The target is an EthD domain-containing protein from Solirubrobacterales, or possibly one domain of it: MGTRKLYLVFSKPPDRVSDDEYQRWYDVHARENIQSPGFVSARRFAITPSRGDDAPLSHLALYEYEDEQQVWRDDLDRRIGLGMIQLPEWFREITFQSWDCSALSDRIDP

The starting binder is a nanobody (VHH): QVQLQESGGGLVQPGGSLRLSCAASGSTDEHNLMGWYRQTPGNQRELVATILYTGKSYYADSLKGRFTISRENAENTVYLQMNSLKPEDTAIYYCKYAILRFGYGGYDYWGQGTQVTVSS

This is the structural model for those sequences.
Amino acid sequence: MGTRKLYLVFSKPPDRVSDDEYQRWYDVHARENIQSPGFVSARRFAITPSRGDDAPLSHLALYEYEDEQQVWRDDLDRRIGLGMIQLPEWFREITFQSWDCSALSDRIDP
Amino acid sequence: QVQLQESGGGLVQPGGSLRLSCAASGSTDEHNLMGWYRQTPGNQRELVATILYTGKSYYADSLKGRFTISRENAENTVYLQMNSLKPEDTAIYYCKYAILRFGYGGYDYWGQGTQVTVSS
Repeated sequence: MGTRKLYLVFSKPPDRVSDDEYQRWYDVHARENIQSPGFVSARRFAITPSRGDDAPLSHLALYEYEDEQQVWRDDLDRRIGLGMIQLPEWFREITFQSWDCSALSDRIDP
Repeated sequence: QVQLQESGGGLVQPGGSLRLSCAASGSTDEHNLMGWYRQTPGNQRELVATILYTGKSYYADSLKGRFTISRENAENTVYLQMNSLKPEDTAIYYCKYAILRFGYGGYDYWGQGTQVTVSS
């Protein structure tokens, strides 16, 4: 049984892109990303400030996967190199920050 | 902004060879994909070949074996060696540059195109 891992992608769209346009694109984008082997699911979240802190990146795409990260990275590289992925012209203006995470514990319930 | 300078096109007879070059300058990123697409009148641009900053390359199935893509990372330059050229290779060849983000192809920059004509 593979170990459950997370790939967390925080982002902020450029100011010239509306929330509706960004959401519509990202729904398709996330669906496209999880077609690579190893992915279990994706879910998107809006980020809001907490207790007066800044939230410089306003969106999170949370991906769950099993197997080694390289498995899905190699497949994405192949799809990109073969021209199978279309991205909006403003994609390069998105601010991204991402992390790979492995579980340190079992799930903790109330 | 990324600027692309293409060169190496021209007129060649069937069976001949050409080498296309494309140099990227401006706001480049070391994690990139470069490559070539081509277009004939009335048709969409089609993939010819691409190459990642790592050197991993990809080809349209119909062109594998005749065309070779390579790159010089220090110069941000991609090359397309085209051998055994046929009249059906006649097209405008466009250089592509894309910044890769999070293992994903980025926004595309395109060159102005260079004409390749294969005729007797």

Residues are numbered sequentially along each chain, not by an antibody scheme. The site comprises target helices bearing His29, Asn33, Asp77 to Leu82, Phe91 and Arg92, with neighbouring loops and strands. The nanobody meets it mainly through CDR2 and CDR3. All structures and binding outcomes here are computed, and none is an assay result. Each mutant is made from, and compared with, the best design so far, called the reference.

The first mutation, Tyr109→Asn, replaces a CDR3 residue that lies against target Arg92 and hydrogen-bonds to it. Predicted affinity holds steady, and the reference stays. Asn109 keeps no stable contact, which suggests that the tyrosine contributes little.

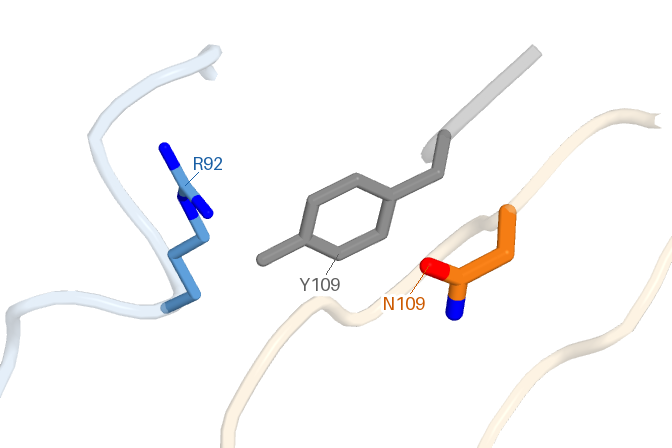
Tyr109→Asn beside target Arg92, with the old side chain in gray, the new in orange and target residues in blue. In every panel, a dashed line is a polar contact in that particular model; a bond that most other predictions lack is treated as absent in the text.

Leu100→Asp alters a CDR3 residue resting on target Ile80. The mutant is predicted to bind more weakly than the reference. No reliable pose emerges, though a carboxylate would plausibly make a poor neighbour for isoleucine.

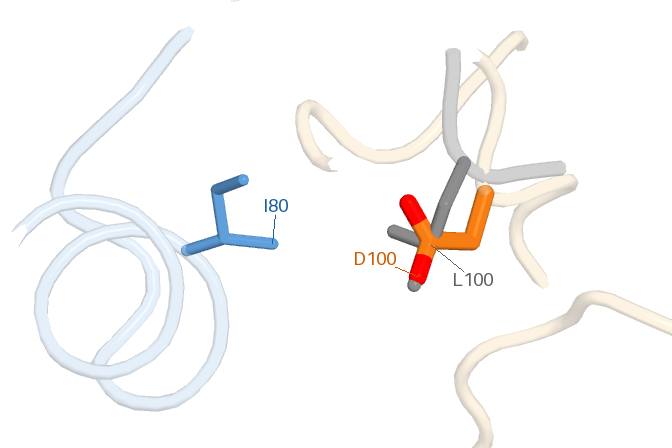
Leu100→Asp beside target Ile80.

Phe102→Asn removes a CDR3 ring that contacts target Phe96. Computed binding is higher, and the mutant becomes the reference. Asn102 still touches Phe96 and hydrogen-bonds to target Ser98, while binder Tyr104 gains a hydrogen bond to target Asn33 and contact with Phe91. The smaller, polar residue may let the loop settle more closely.

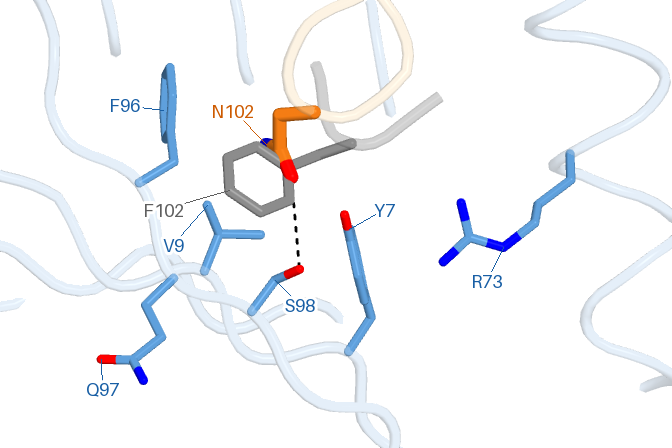
Phe102→Asn among target Tyr7, Phe96 and Ser98.

Binder Tyr104, in CDR3, now sits among target His29, Leu76, Ile85, Leu87 and Phe91 and bonds to Asn33. Tyr104→Trp is modelled as affinity-neutral and is not kept. Tryptophan loses the hydrogen bond and Leu87 but reaches the other residues, so the pocket apparently accepts another large side chain.

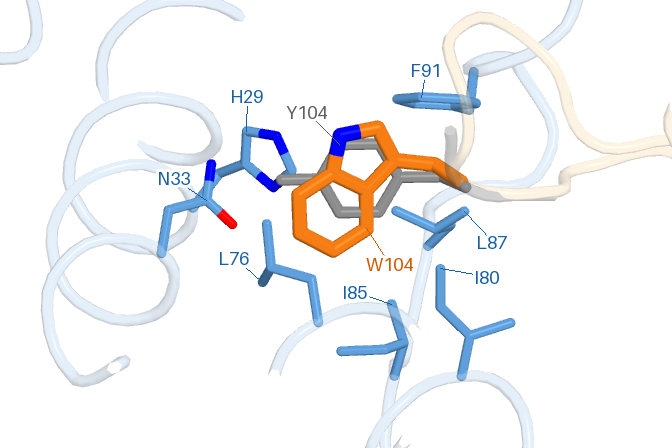
Tyr104→Trp among target His29, Asn33, Leu76, Ile85 and Phe91.

Arg101→Ile replaces a CDR3 residue that hydrogen-bonds to the target backbone at Arg92 and Ile94. Predicted affinity improves, and the mutation is carried forward. Ile101 lies against target Phe91 and Phe96, while binder Leu33 gains target Gly81 and binder Tyr104 gains target Ile80. Covering these rings with hydrocarbon probably outweighs hydrogen bonds for which water competes.

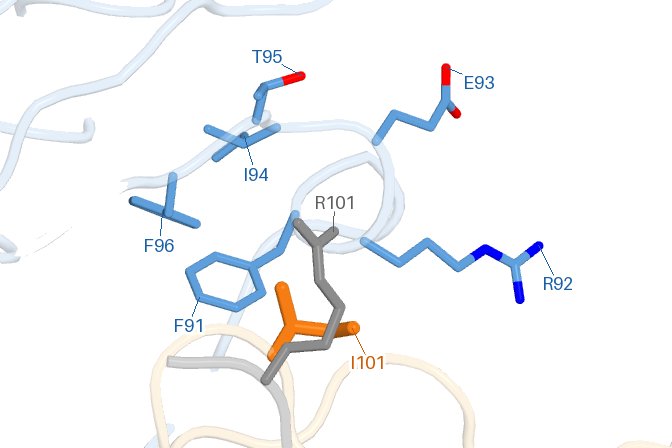
Arg101→Ile near target Phe91, Arg92, Ile94 and Phe96.

Gly103→Phe adds a ring where CDR3 only grazes target Ile80. The mutant is expected to bind less tightly than the reference. Phe103 reaches target Arg73 and binder Ile101 trades target Phe96 for Arg92, while the new contacts of binder Leu33 and Tyr104 disappear. A side chain here may unsettle the loop.

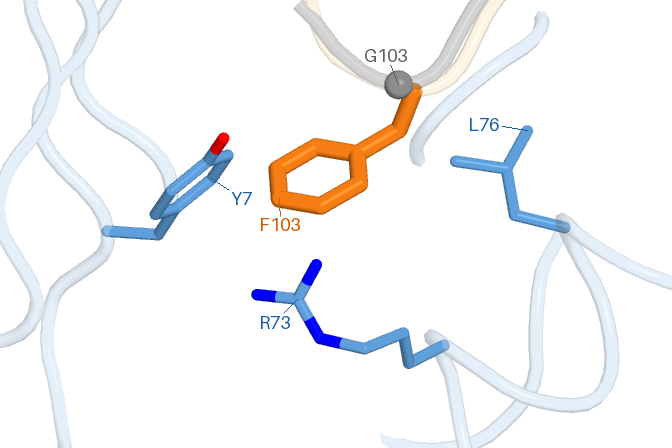
Gly103→Phe near target Tyr7, Arg73 and Leu76.

In CDR2, Tyr58→Ser shortens a residue covering target Arg78, Gly81 and Leu82. Computed binding is far lower. Ser58 scarcely reaches Arg78, and the binder shifts, bringing its Leu52 and Lys56 onto target Asp74. Binder Thr50 loses its hydrogen bond to the target backbone at Gly81, and binder Ile101 leaves both phenylalanines. The tyrosine ring seems to anchor the pose.

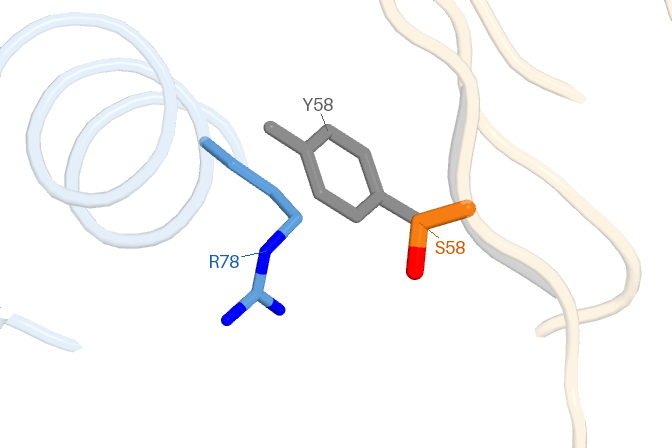
Tyr58→Ser beside target Arg78, with the old binder laid onto the new pose.

Tyr58→Asn places an amide over the same patch of helix. It is predicted to reduce affinity sharply. No dependable pose is found, but the result fits the idea that a small polar residue cannot replace the ring's broad surface.

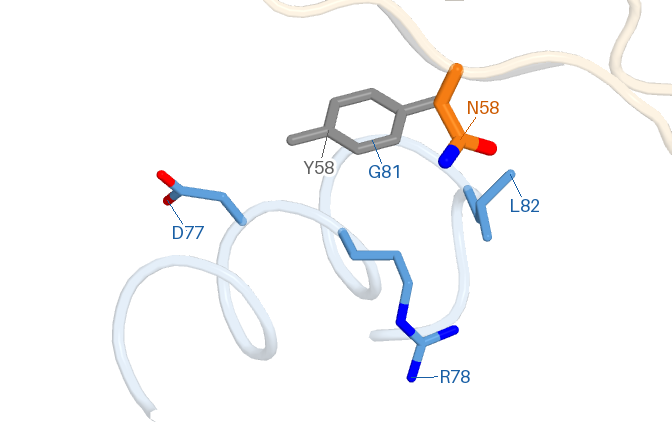
Tyr58→Asn, laid onto the reference pose, near target Asp77, Arg78, Gly81 and Leu82.

Gly106→Ile changes a CDR3 residue in slight contact with target Phe91 and Arg92. Predicted affinity declines steeply. Ile106 meets both residues, but binder Ile101 loses target Phe91 and Phe96. The added bulk may crowd the loop or restrict its backbone.

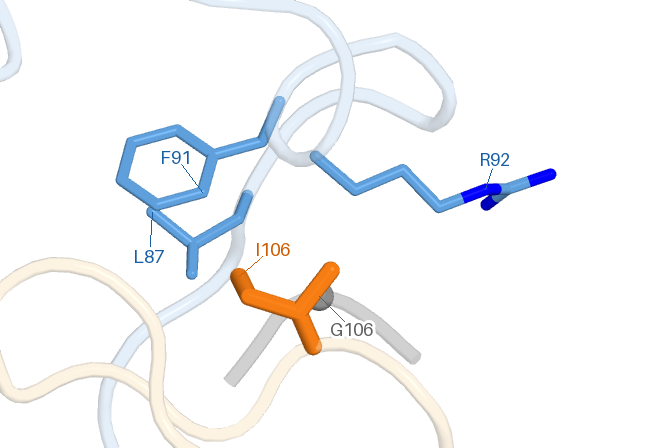
Gly106→Ile near target Leu87, Phe91 and Arg92.

Leu52→Phe enlarges a CDR2 residue that touches target Asp77. The mutant is predicted to bind more tightly and replaces the reference. Phe52 spans target Asp77, Ile80 and Gly81; binder Tyr58 also gains Asp77, although binder Leu33 loses Gly81. Because glycine leaves the helix surface open, a flat ring can probably lie close against it.

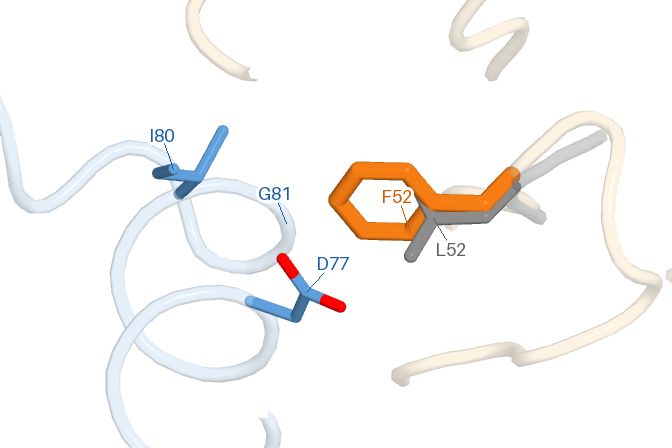
Leu52→Phe beside target Asp77, Ile80 and Gly81.

Thr50→Ser removes a methyl group from the CDR2 residue bonded to the target backbone at Gly81. Computed binding is steady, and threonine stays. Ser50 makes the same hydrogen bond, suggesting that the methyl is dispensable.

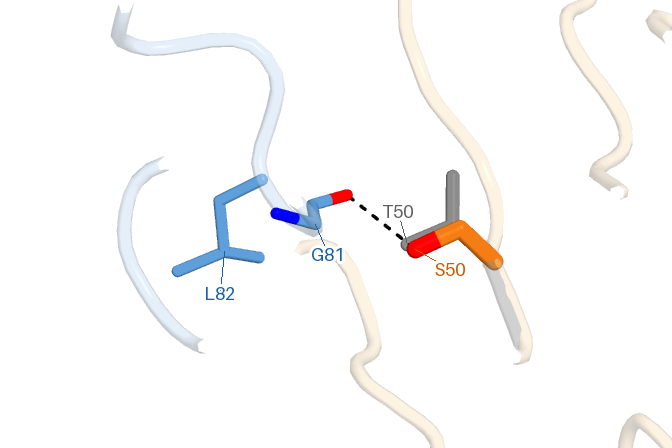
Thr50→Ser beside target Gly81 and Leu82.

Gly106→Lys introduces a long, charged residue where glycine skims target Phe91 and Arg92. This is modelled as an affinity-reducing change. Lys106 lies against Arg92, where like charges may repel, but the isoleucine result points to a more general preference for glycine.

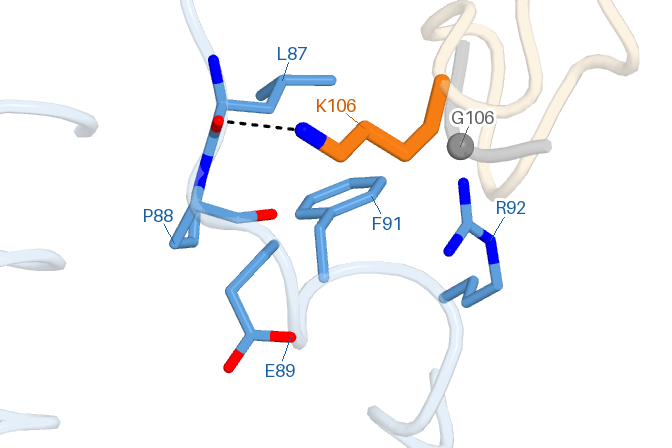
Gly106→Lys near target Glu89, Phe91 and Arg92.

Gly103→Gln puts a polar side chain at the glycine beside target Ile80. Predicted affinity declines. Gln103 hydrogen-bonds to target Asp77 and to both the side chain and backbone of Arg73, and touches Leu76. These added contacts do not explain the loss, which may lie in the loop's conformation.

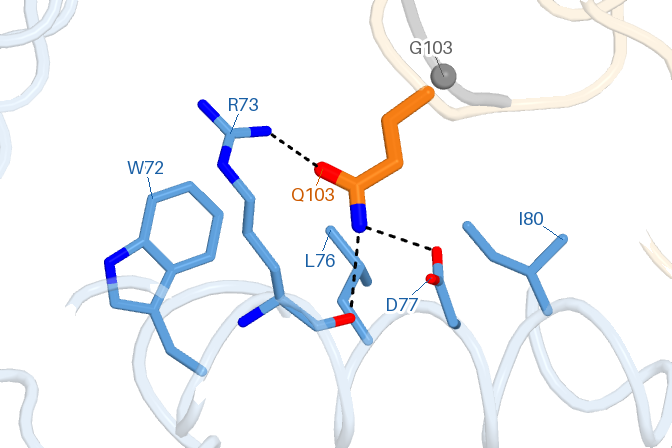
Gly103→Gln among target Arg73, Leu76 and Asp77.

Tyr104→Arg brings a positive charge into the largely nonpolar pocket, where tyrosine bonds to target Asn33. Mutant and reference are predicted to bind about equally, so tyrosine remains. Arg104 keeps that bond and contacts target His29, Ile80, Leu87 and Phe91, though not Leu76 or Ile85. Its long chain and flat end probably stand in for the ring.

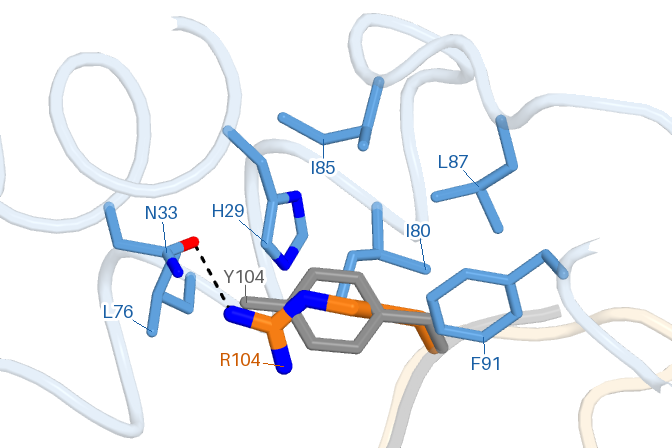
Tyr104→Arg among target His29, Asn33, Ile80, Leu87 and Phe91.

Gly103→Ser adds only a small side chain near target Ile80. Computed binding is lower. Ser103 merely brushes target Arg73 and Ile80. Since aromatic, amide and small hydroxyl residues all fare worse, the loop probably needs glycine's backbone freedom here.

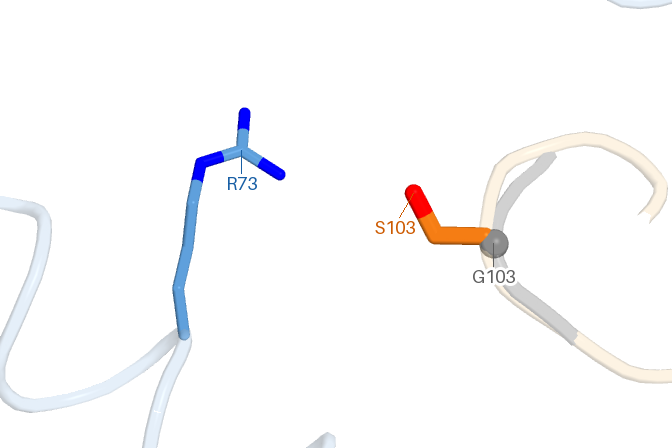
Gly103→Ser near target Arg73.

Gly105→Pro alters a CDR3 residue lightly touching target Leu87 and Phe91. It is predicted to enhance affinity and joins the reference. Pro105 rests on target Ile80, while binder Tyr104 loses target Leu76. Proline may both supply nonpolar surface and hold the loop near its bound shape.

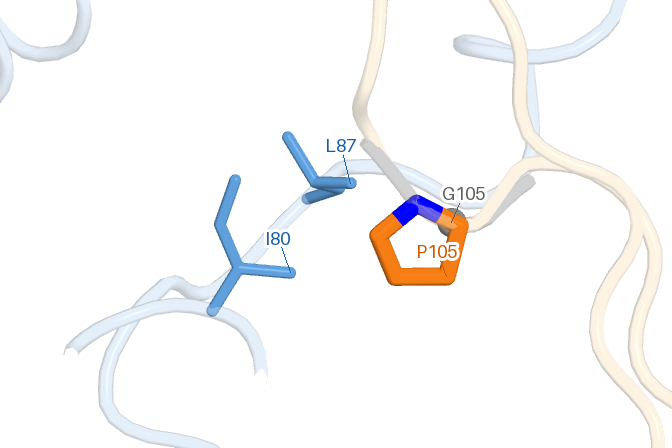
Gly105→Pro near target Ile80 and Leu87.

Tyr104→Asp replaces the ring that contacts target His29, Ile80, Ile85, Leu87 and Phe91 and bonds to Asn33. Predicted affinity declines, and the reference stands. Asp104 retains only Leu87 and Phe91. Unlike tryptophan and arginine, it is probably too short to span the pocket, and its charge would be costly to bury.

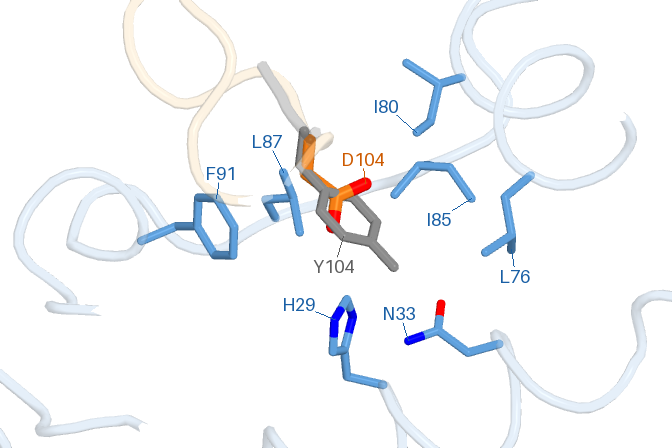
Tyr104→Asp among target His29, Asn33, Ile80, Leu87 and Phe91.

The best design overall carries Leu52→Phe, Arg101→Ile, Phe102→Asn and Gly105→Pro: QVQLQESGGGLVQPGGSLRLSCAASGSTDEHNLMGWYRQTPGNQRELVATIFYTGKSYYADSLKGRFTISRENAENTVYLQMNSLKPEDTAIYYCKYAILINGYPGYDYWGQGTQVTVSS

It is predicted to bind far better than the starting nanobody, through a confidently modelled interface.

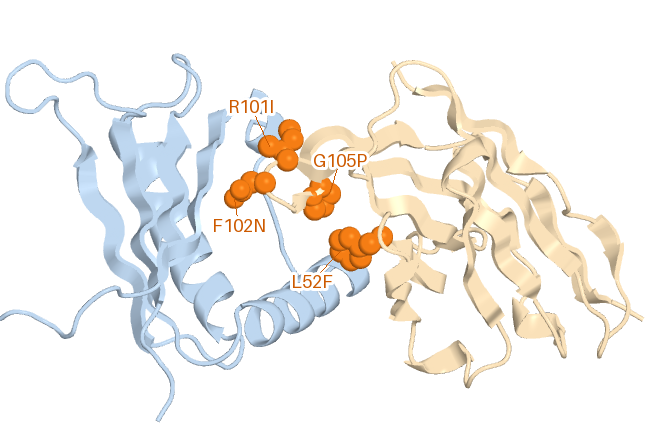
The final complex, with the target in pale blue, the binder in pale orange and the mutated side chains as orange spheres.

The predictions favour a binder that covers the target helix from Asp77 to Leu82 with aromatic rings at positions 52 and 58, beside a hydroxyl at 50 that bonds to the backbone of target Gly81. In CDR3 they favour isoleucine at 101 against target Phe91 and Phe96, asparagine at 102, and proline at 105 on target Ile80. Binder position 104 calls for a large side chain reaching target His29 and Asn33, with tyrosine, tryptophan and arginine serving about equally, whereas Tyr109 appears dispensable. The changes to avoid, by these predictions, are small polar residues at binder position 58, aspartate at 100 or 104, and replacement of the glycines at 103 and 106, even when the new side chain makes contacts of its own.